Designing a minibinder for a DUF433 domain-containing protein

An arginine projects from a loop of the target, a DUF433 domain-containing protein from the Terrabacteria group, and the starting 76-residue helical minibinder wraps around it. Nothing here is measured: all structures and outcomes are computed predictions.

Target sequence: MEFTGLRKSDDRAFPEITYVRGASGELVPVLRGTRLRVQTVVIAAHKWGFSPNQIATEYDLSEAQVNDVFAFYAAHSQEIDASIAAERIIEAANL

Starting binder sequence: SRKELLAKVRRQFREAIRLSNLFPVSGEYEELNETFEKIDKISSAIMLNIDLLAKYFDEFMSQIRRLERIVERLSQ

Folding the sequences together gives this model.
């Protein structure tokens, strides 16, 4: 087990979502068992208008995974929206 | 074009997801984990910023066409 108090804990209400540590050390919510970030799915849905079925097909996700992403977003929208807003600003160092 | 770039980004990201899913999420695949994280971040950044660029490009072209009309009128 990793350190307590130094990482975000999974929200047990959303079994398909887990936090992982990225290369920069930040904890990021992803779909459990995949490397795909929750915010990437949210962007597809909200920015590009992908339906839940398009997301499942295009991103190779189960219905349970897609449902949990949107339920998790509804409960954690401030965190996810902040992450998306930070990403909208182009940072040359990421390239 | 914007549509062509977006289509390629979507297609390549879908392929990246397929390749990533060939191996379980595990610390033993450090290079795979880090590379997919970069791809995920870069793909999202392209998607978020290309819409903004398209909006600015449309306005830029609108003002160019306006400038052309102004110069045409002044040249009469």
């Amino acid at each position: 087990m990793e350190f307590t108090g130094l990482r975000k804990s999974d929200d047990r209400a959303f079994p398909e979502i887990t936090y992982v540590r990225g290369a920069s050390g930040e904890l990021v919510p992803v779909l459990r068992g995949t490397r795909l970030r929750v915010q990437t799915v949210v962007i597809a849905a909200h920015k590009w208008g992908f339906s839940p079925n398009q997301i499942a097909t295009e991103y190779d996700l189960s219905e349970a995974q897609v449902n949990d992403v949107f339920a998790f977003y509804a409960a954690h929208s401030q965190e996810i929206d902040a992450s998306i807003a930070a990403e909208r600003i182009i940072e040359a160092a990421n390239l | 074009s914007r549509k062509e770039l977006l289509a390629k980004v979507r297609r390549q990201f879908r392929e990246a997801i397929r390749l990533s899913n060939l191996f379980p999420v595990s610390g033993e695949y450090e290079e795979l984990n880090e590379t997919f994280e970069k791809i995920d971040k870069i793909s999202s950044a392209i998607m978020l910023n290309i819409d903004l660029l398209a909006k600015y490009f449309d306005e830029f072209m609108s003002q160019i066409r306006r400038l052309e009309r102004i110069v045409e009128r002044l040249s009469q």

That arginine is target R35. Each variant is made from, and compared with, the best design so far, called the template. Substitutions are always in the binder.

1. Does R10->P + L32->E + S44->V tend to improve or spoil predicted binding? Result: It tends to spoil it. In the template, R10 forms a salt bridge with target E58, L32 rests against target R35, and S44 hydrogen-bonds to target R37 and T40. The variant cannot be placed reliably. Proline may disrupt the first helix, and valine has no hydroxyl, but neither effect is isolated.

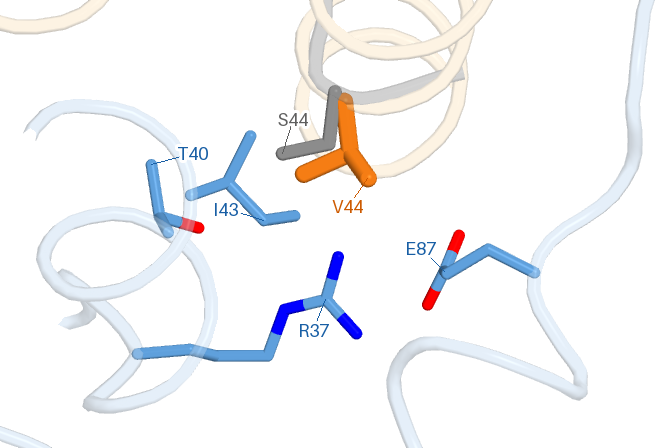
S44->V near target R37, T40, I43 and E87, with the old side chain gray, the new one orange and target residues blue. Each close-up shows one of several predicted models, with close polar atoms joined by dashes; the text counts only contacts that most of the models share.

2. Is the V25->S + L32->E + M47->I variant predicted to bind worse than the template? Result: Yes, it is worse. Binder V25 and L32 flank target R35, and M47 lies against target W48. The new pose is uncertain. Making both flanking residues polar may deprive the arginine's hydrocarbon stem of cover.

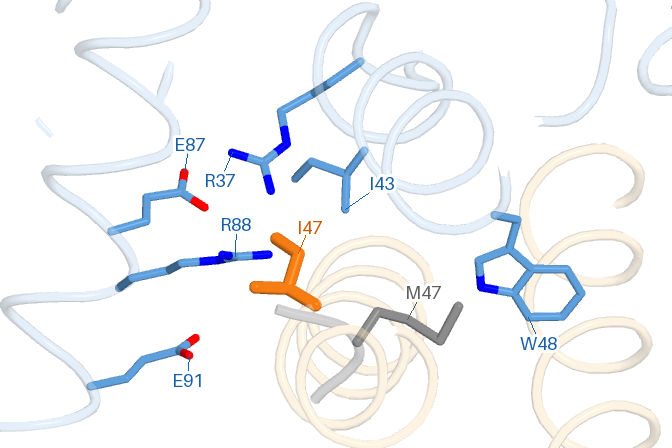
M47->I near target I43 and W48.

3. With F36->D + E37->K + N49->T, would the modelled complex be more or less stable? Result: Less stable. Binder F36 lies along target R35, E37 hydrogen-bonds to the backbone of target A23, and N49 touches target I90. No dependable pose emerges, so losing the aromatic ring is only one possible cause.

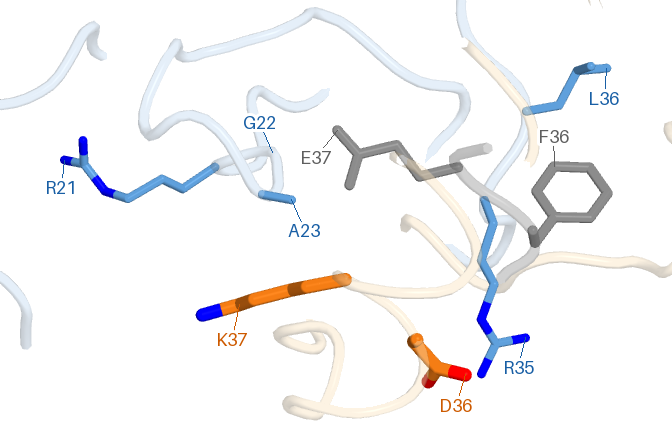
F36->D and E37->K overlaid on the template's pose, near target G22, A23 and R35.

4. Does R10->M + N33->R + N49->W leave predicted affinity intact? Result: No, it drops. Methionine cannot keep the salt bridge to target E58, arginine replaces a hydrogen-bond partner of target R35 with a like charge, and tryptophan adds bulk by target I90. Any could matter, as the variant's placement is unresolved.

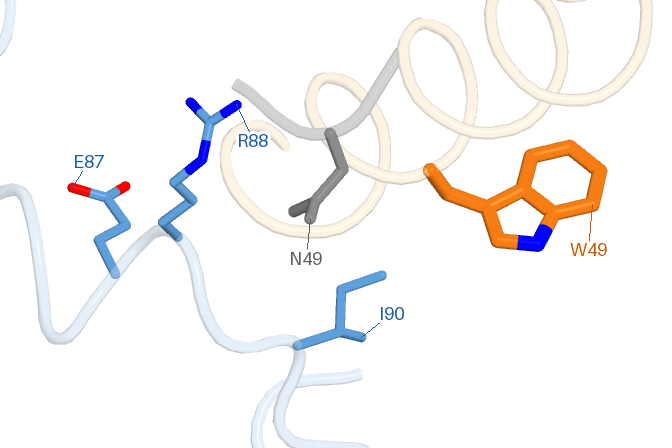
N49->W overlaid on the template's pose, near target E87, R88 and I90.

5. Is predicted binding better after R14->K + Q63->E, or not? Result: Better, yes. Binder R14 leans on target E58, whereas lysine only grazes target T57 and E58. Position 63 has no lasting target contact either way. Binder M47 gains contact with target I43, while N21 loses its hydrogen bond to target D60. These shifts do not clearly explain the gain. This variant becomes the template.

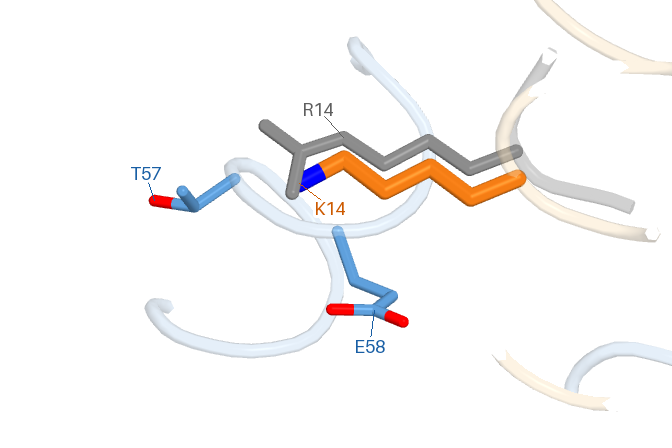
R14->K beside target T57 and E58.

6. Is L53->F likely to harm predicted binding? Result: No, it is likely beneficial, by a large margin. Neither residue keeps contact with the target, although binder M47 gains a backbone hydrogen bond to target W48. The larger ring may brace the binder's helices, an inference the contacts cannot confirm. F53 is carried forward.

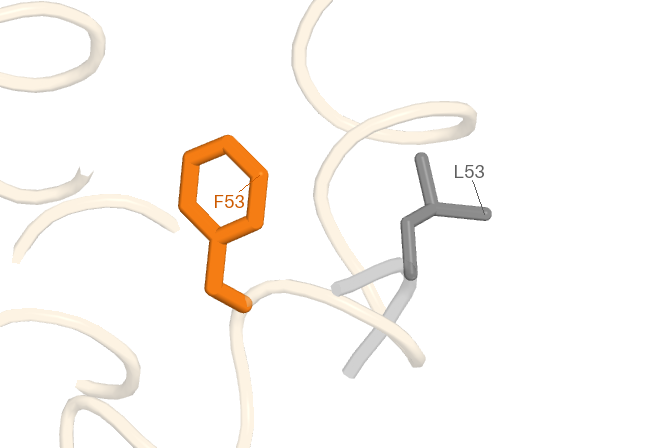
L53->F, with the old binder overlaid on the new pose and no target residue close enough to draw.

7. Does S43->Y + A45->Y + R69->A tend to improve or spoil predicted binding? Result: It tends to improve it. None of the old residues holds a target contact. Now Y43 rests against target T40 and Y59, hydrogen-bonding to the latter, and Y45 lies across target E87 and E91. A69 stays off the interface. The added contact surface plausibly helps, though no substitution earns individual credit. All three join the template.

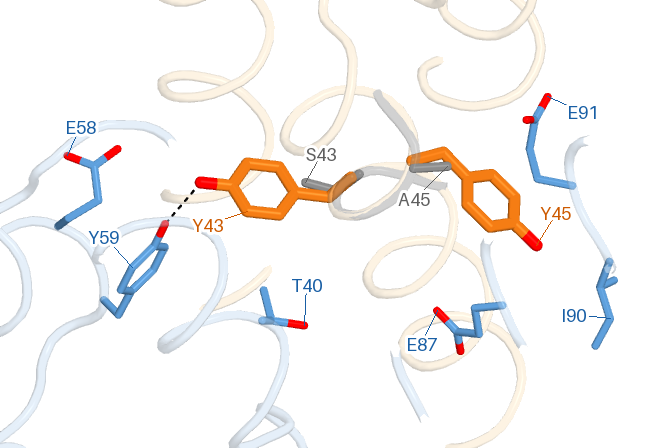
S43->Y and A45->Y near target T40, Y59, E87 and E91.

8. Is the P24->R + Y45->V + K55->R variant predicted to bind worse than the template? Result: Yes, it is worse. Position 24 loses its backbone hydrogen bond to target R35, as does binder S20. V45 reaches target E91 but not E87. R55 gives up lysine's salt bridge to target E91 and hydrogen bond to N94, touching target L95 instead. The lost polar bonds are plausible causes, and the template stays.

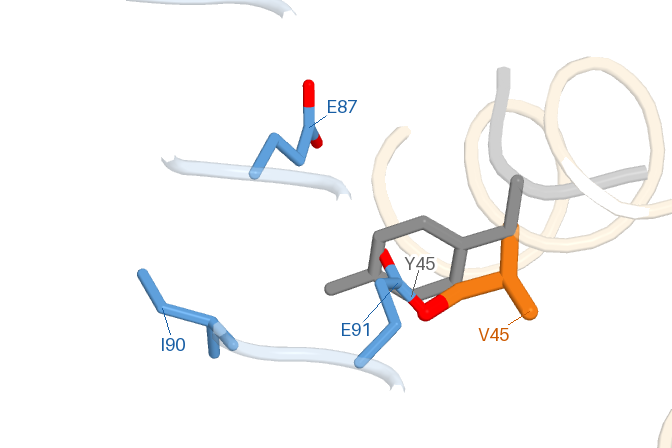
Y45->V near target E87, I90 and E91.

9. With F23->L, would the modelled complex be more or less stable? Result: About equally stable. Both residues hydrogen-bond to target R35 through the backbone, which probably makes the ring dispensable. Such ties leave the template unchanged.

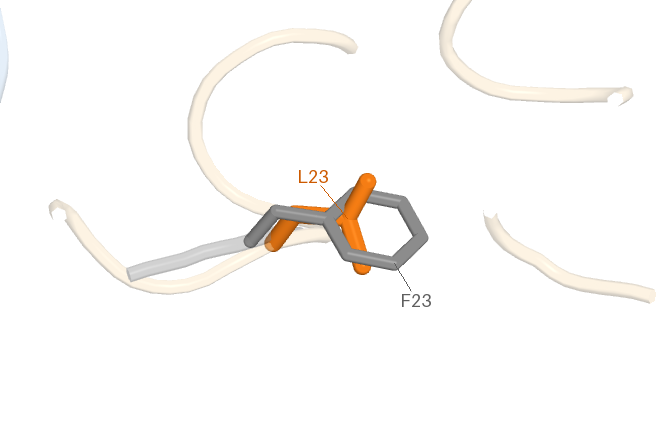
F23->L, with no target residue close enough to draw.

10. Does L6->E + D40->E + Y43->A leave predicted affinity intact? Result: Yes, it is intact. E6 still touches target W48. E40 preserves aspartate's salt bridge to target R37 and hydrogen bonds to the R37 backbone and T40, while also reaching target L36. A43 loses the tyrosine's contacts, so that ring seems inessential, unless the other substitutions compensate.

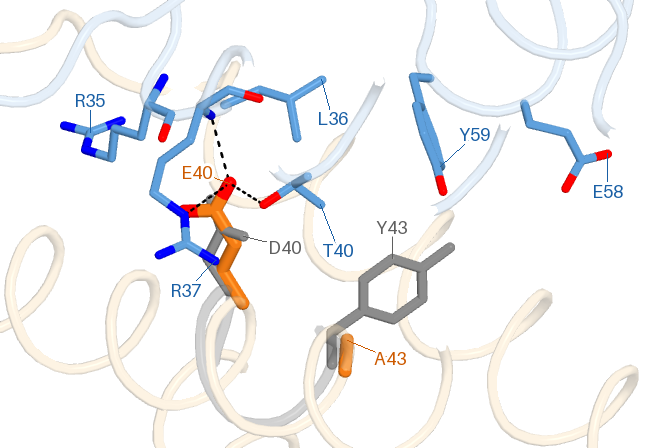
D40->E and Y43->A near target L36, R37, T40 and Y59.

11. Is predicted binding better after Y45->M, or not? Result: Not better; unchanged. Methionine keeps the contact with target E91 and drops that with E87. A flexible nonpolar side chain apparently serves here as well as the ring.

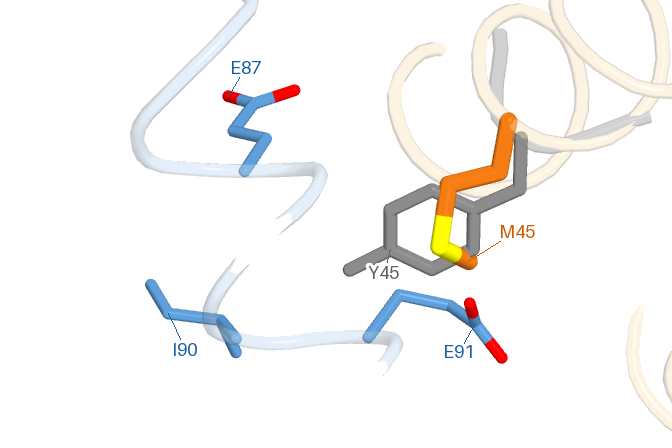
Y45->M near target E87, I90 and E91.

12. Is M47->L likely to harm predicted binding? Result: No, it is likely neutral. Leucine retains the contacts with target A44 and W48, including the backbone hydrogen bond, and also touches target I43. This hydrophobic patch seems to accept either side chain.

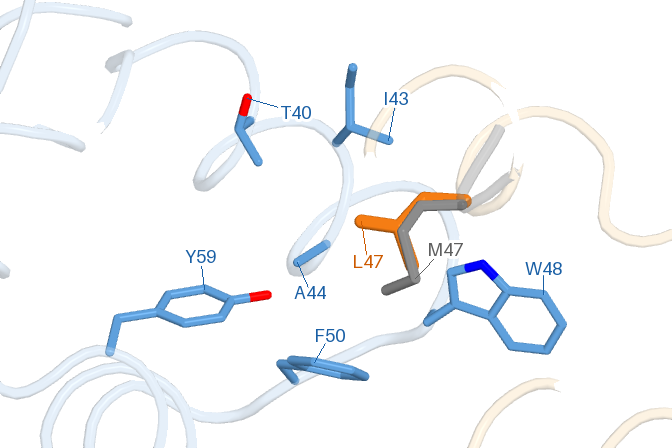
M47->L near target I43, A44 and W48.

13. Does F23->H + V25->L tend to improve or spoil predicted binding? Result: It seems to do neither. H23 keeps the backbone hydrogen bond to target R35. L25 stays against that arginine and exchanges target T34 for V20, so the nonpolar cover persists.

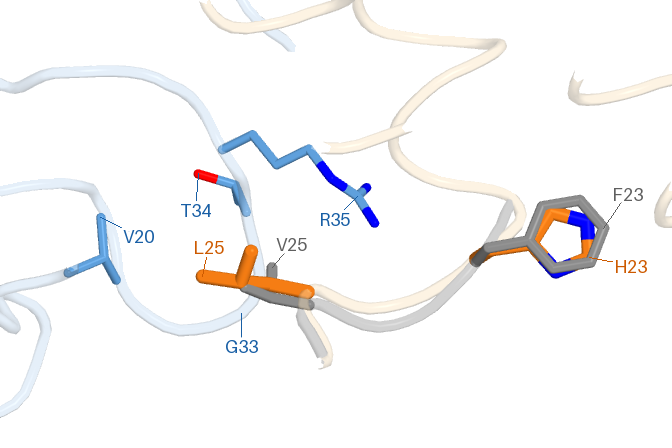
F23->H and V25->L near target V20, T34 and R35.

14. Is the E37->A + D40->E + L52->V variant predicted to bind worse than the template? Result: No, it is equivalent. A37 gives up contacts with target G22 and A23 but removes a negative charge near target E26, and these effects may cancel. E40 again holds target R37 and T40, and V52 touches target E91 as leucine does.

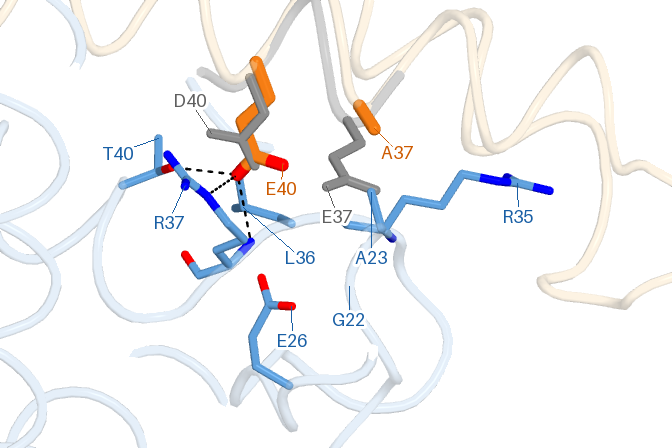
E37->A and D40->E near target A23, E26, R37 and T40.

15. With Y43->R + Y56->E, would the modelled complex be more or less stable? Result: Far less stable. R43 still hydrogen-bonds to target Y59 but lacks the ring's close fit. Binder Y56 rests on and hydrogen-bonds to target E91, whereas E56 sets a like charge beside it, and binder L52 and K55 lose their hold on that glutamate. Since alanine is tolerated at 43 in variant 10, repulsion is the likelier cause, though arginine may contribute.

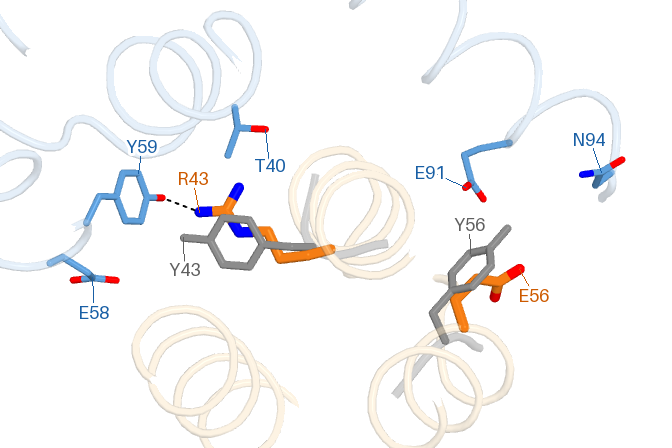
Y43->R and Y56->E near target T40, Y59, E91 and N94.

16. Does L6->D + N21->K + M47->L leave predicted affinity intact? Result: Yes, it is intact. D6 stays against target W48 and adds a salt bridge to target K47. K21 bridges to target D60, which asparagine only brushes, and L47 keeps the hydrophobic patch covered. The new charge pairs bring no net gain, perhaps because water competes for them.

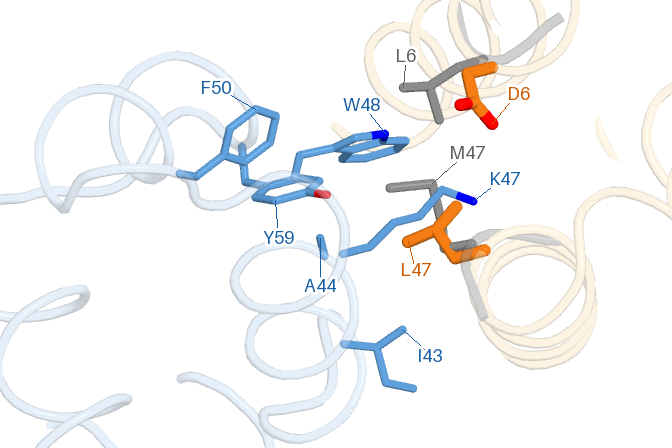
L6->D and M47->L near target I43, A44, K47 and W48.

17. Is predicted binding better after K41->I, or not? Result: Not better; unchanged. Isoleucine keeps lysine's contact with target E87 and forfeits the salt bridge to target E26, which therefore seems to contribute little.

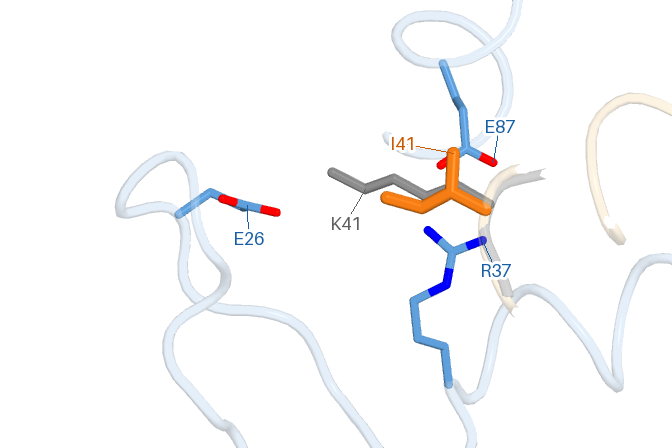
K41->I near target E26, R37 and E87.

18. Is N33->T likely to harm predicted binding? Result: No, it is likely neutral. Threonine hydrogen-bonds to target R35 as asparagine does, and also nestles against it, suggesting that either small polar residue suits. Binder E37 loses touch with target G22 and A23 at no evident cost.

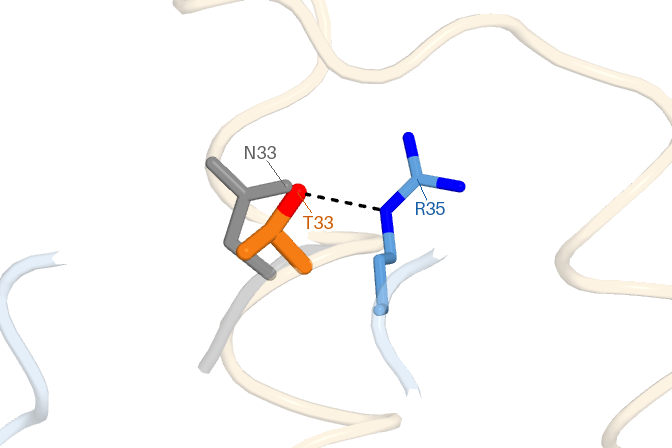
N33->T beside target R35.

19. Does V25->I tend to improve or spoil predicted binding? Result: It seems to do neither. Isoleucine retains valine's contacts with target T34 and R35 and extends to target V20. Valine apparently supplies enough nonpolar surface already.

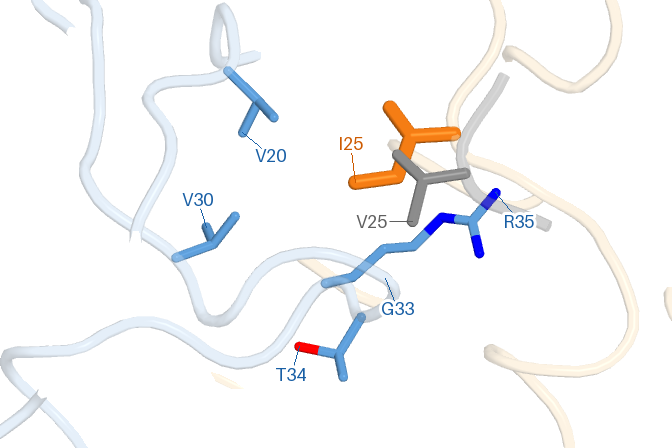
V25->I near target V20, T34 and R35.

The best design is variant 7, which carries R14->K + S43->Y + A45->Y + L53->F + Q63->E + R69->A. It is predicted to bind far better than the start, with a confidently modelled interface.

Final binder sequence: SRKELLAKVRRQFKEAIRLSNLFPVSGEYEELNETFEKIDKIYSYIMLNIDLFAKYFDEFMSEIRRLEAIVERLSQ

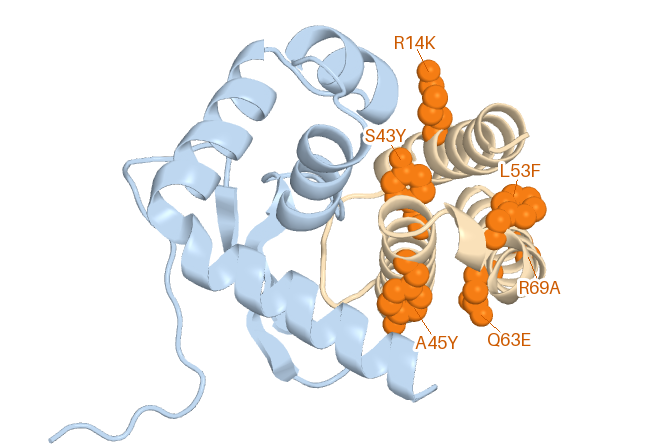
The whole final complex, with the target pale blue, the binder pale orange and side chains that differ from the start as orange spheres.

The predictions favor enclosing target R35 with backbone hydrogen bonds from binder positions 20, 23 and 24, nonpolar side chains at 25, 32 and 36, and a small polar residue at 33. They favor aspartate or glutamate at binder 40 for target R37 and T40, and methionine or leucine at 47 for target A44 and W48. Binder F13, I17 and L48 provide further hydrophobic contact, though none is varied.

Around target E91, the predictions favor tyrosine or methionine at binder 45, lysine at 55 and tyrosine at 56. Tyrosine at 43 fits against target Y59 but appears optional. Phenylalanine at 53, off the interface, gives the one large gain traceable to a single substitution.

The predictions discourage an acid facing target E91, stripping the nonpolar cover or backbone bonds from target R35, and replacing binder R10, the partner of target E58. Each of these warnings rests on combined substitutions.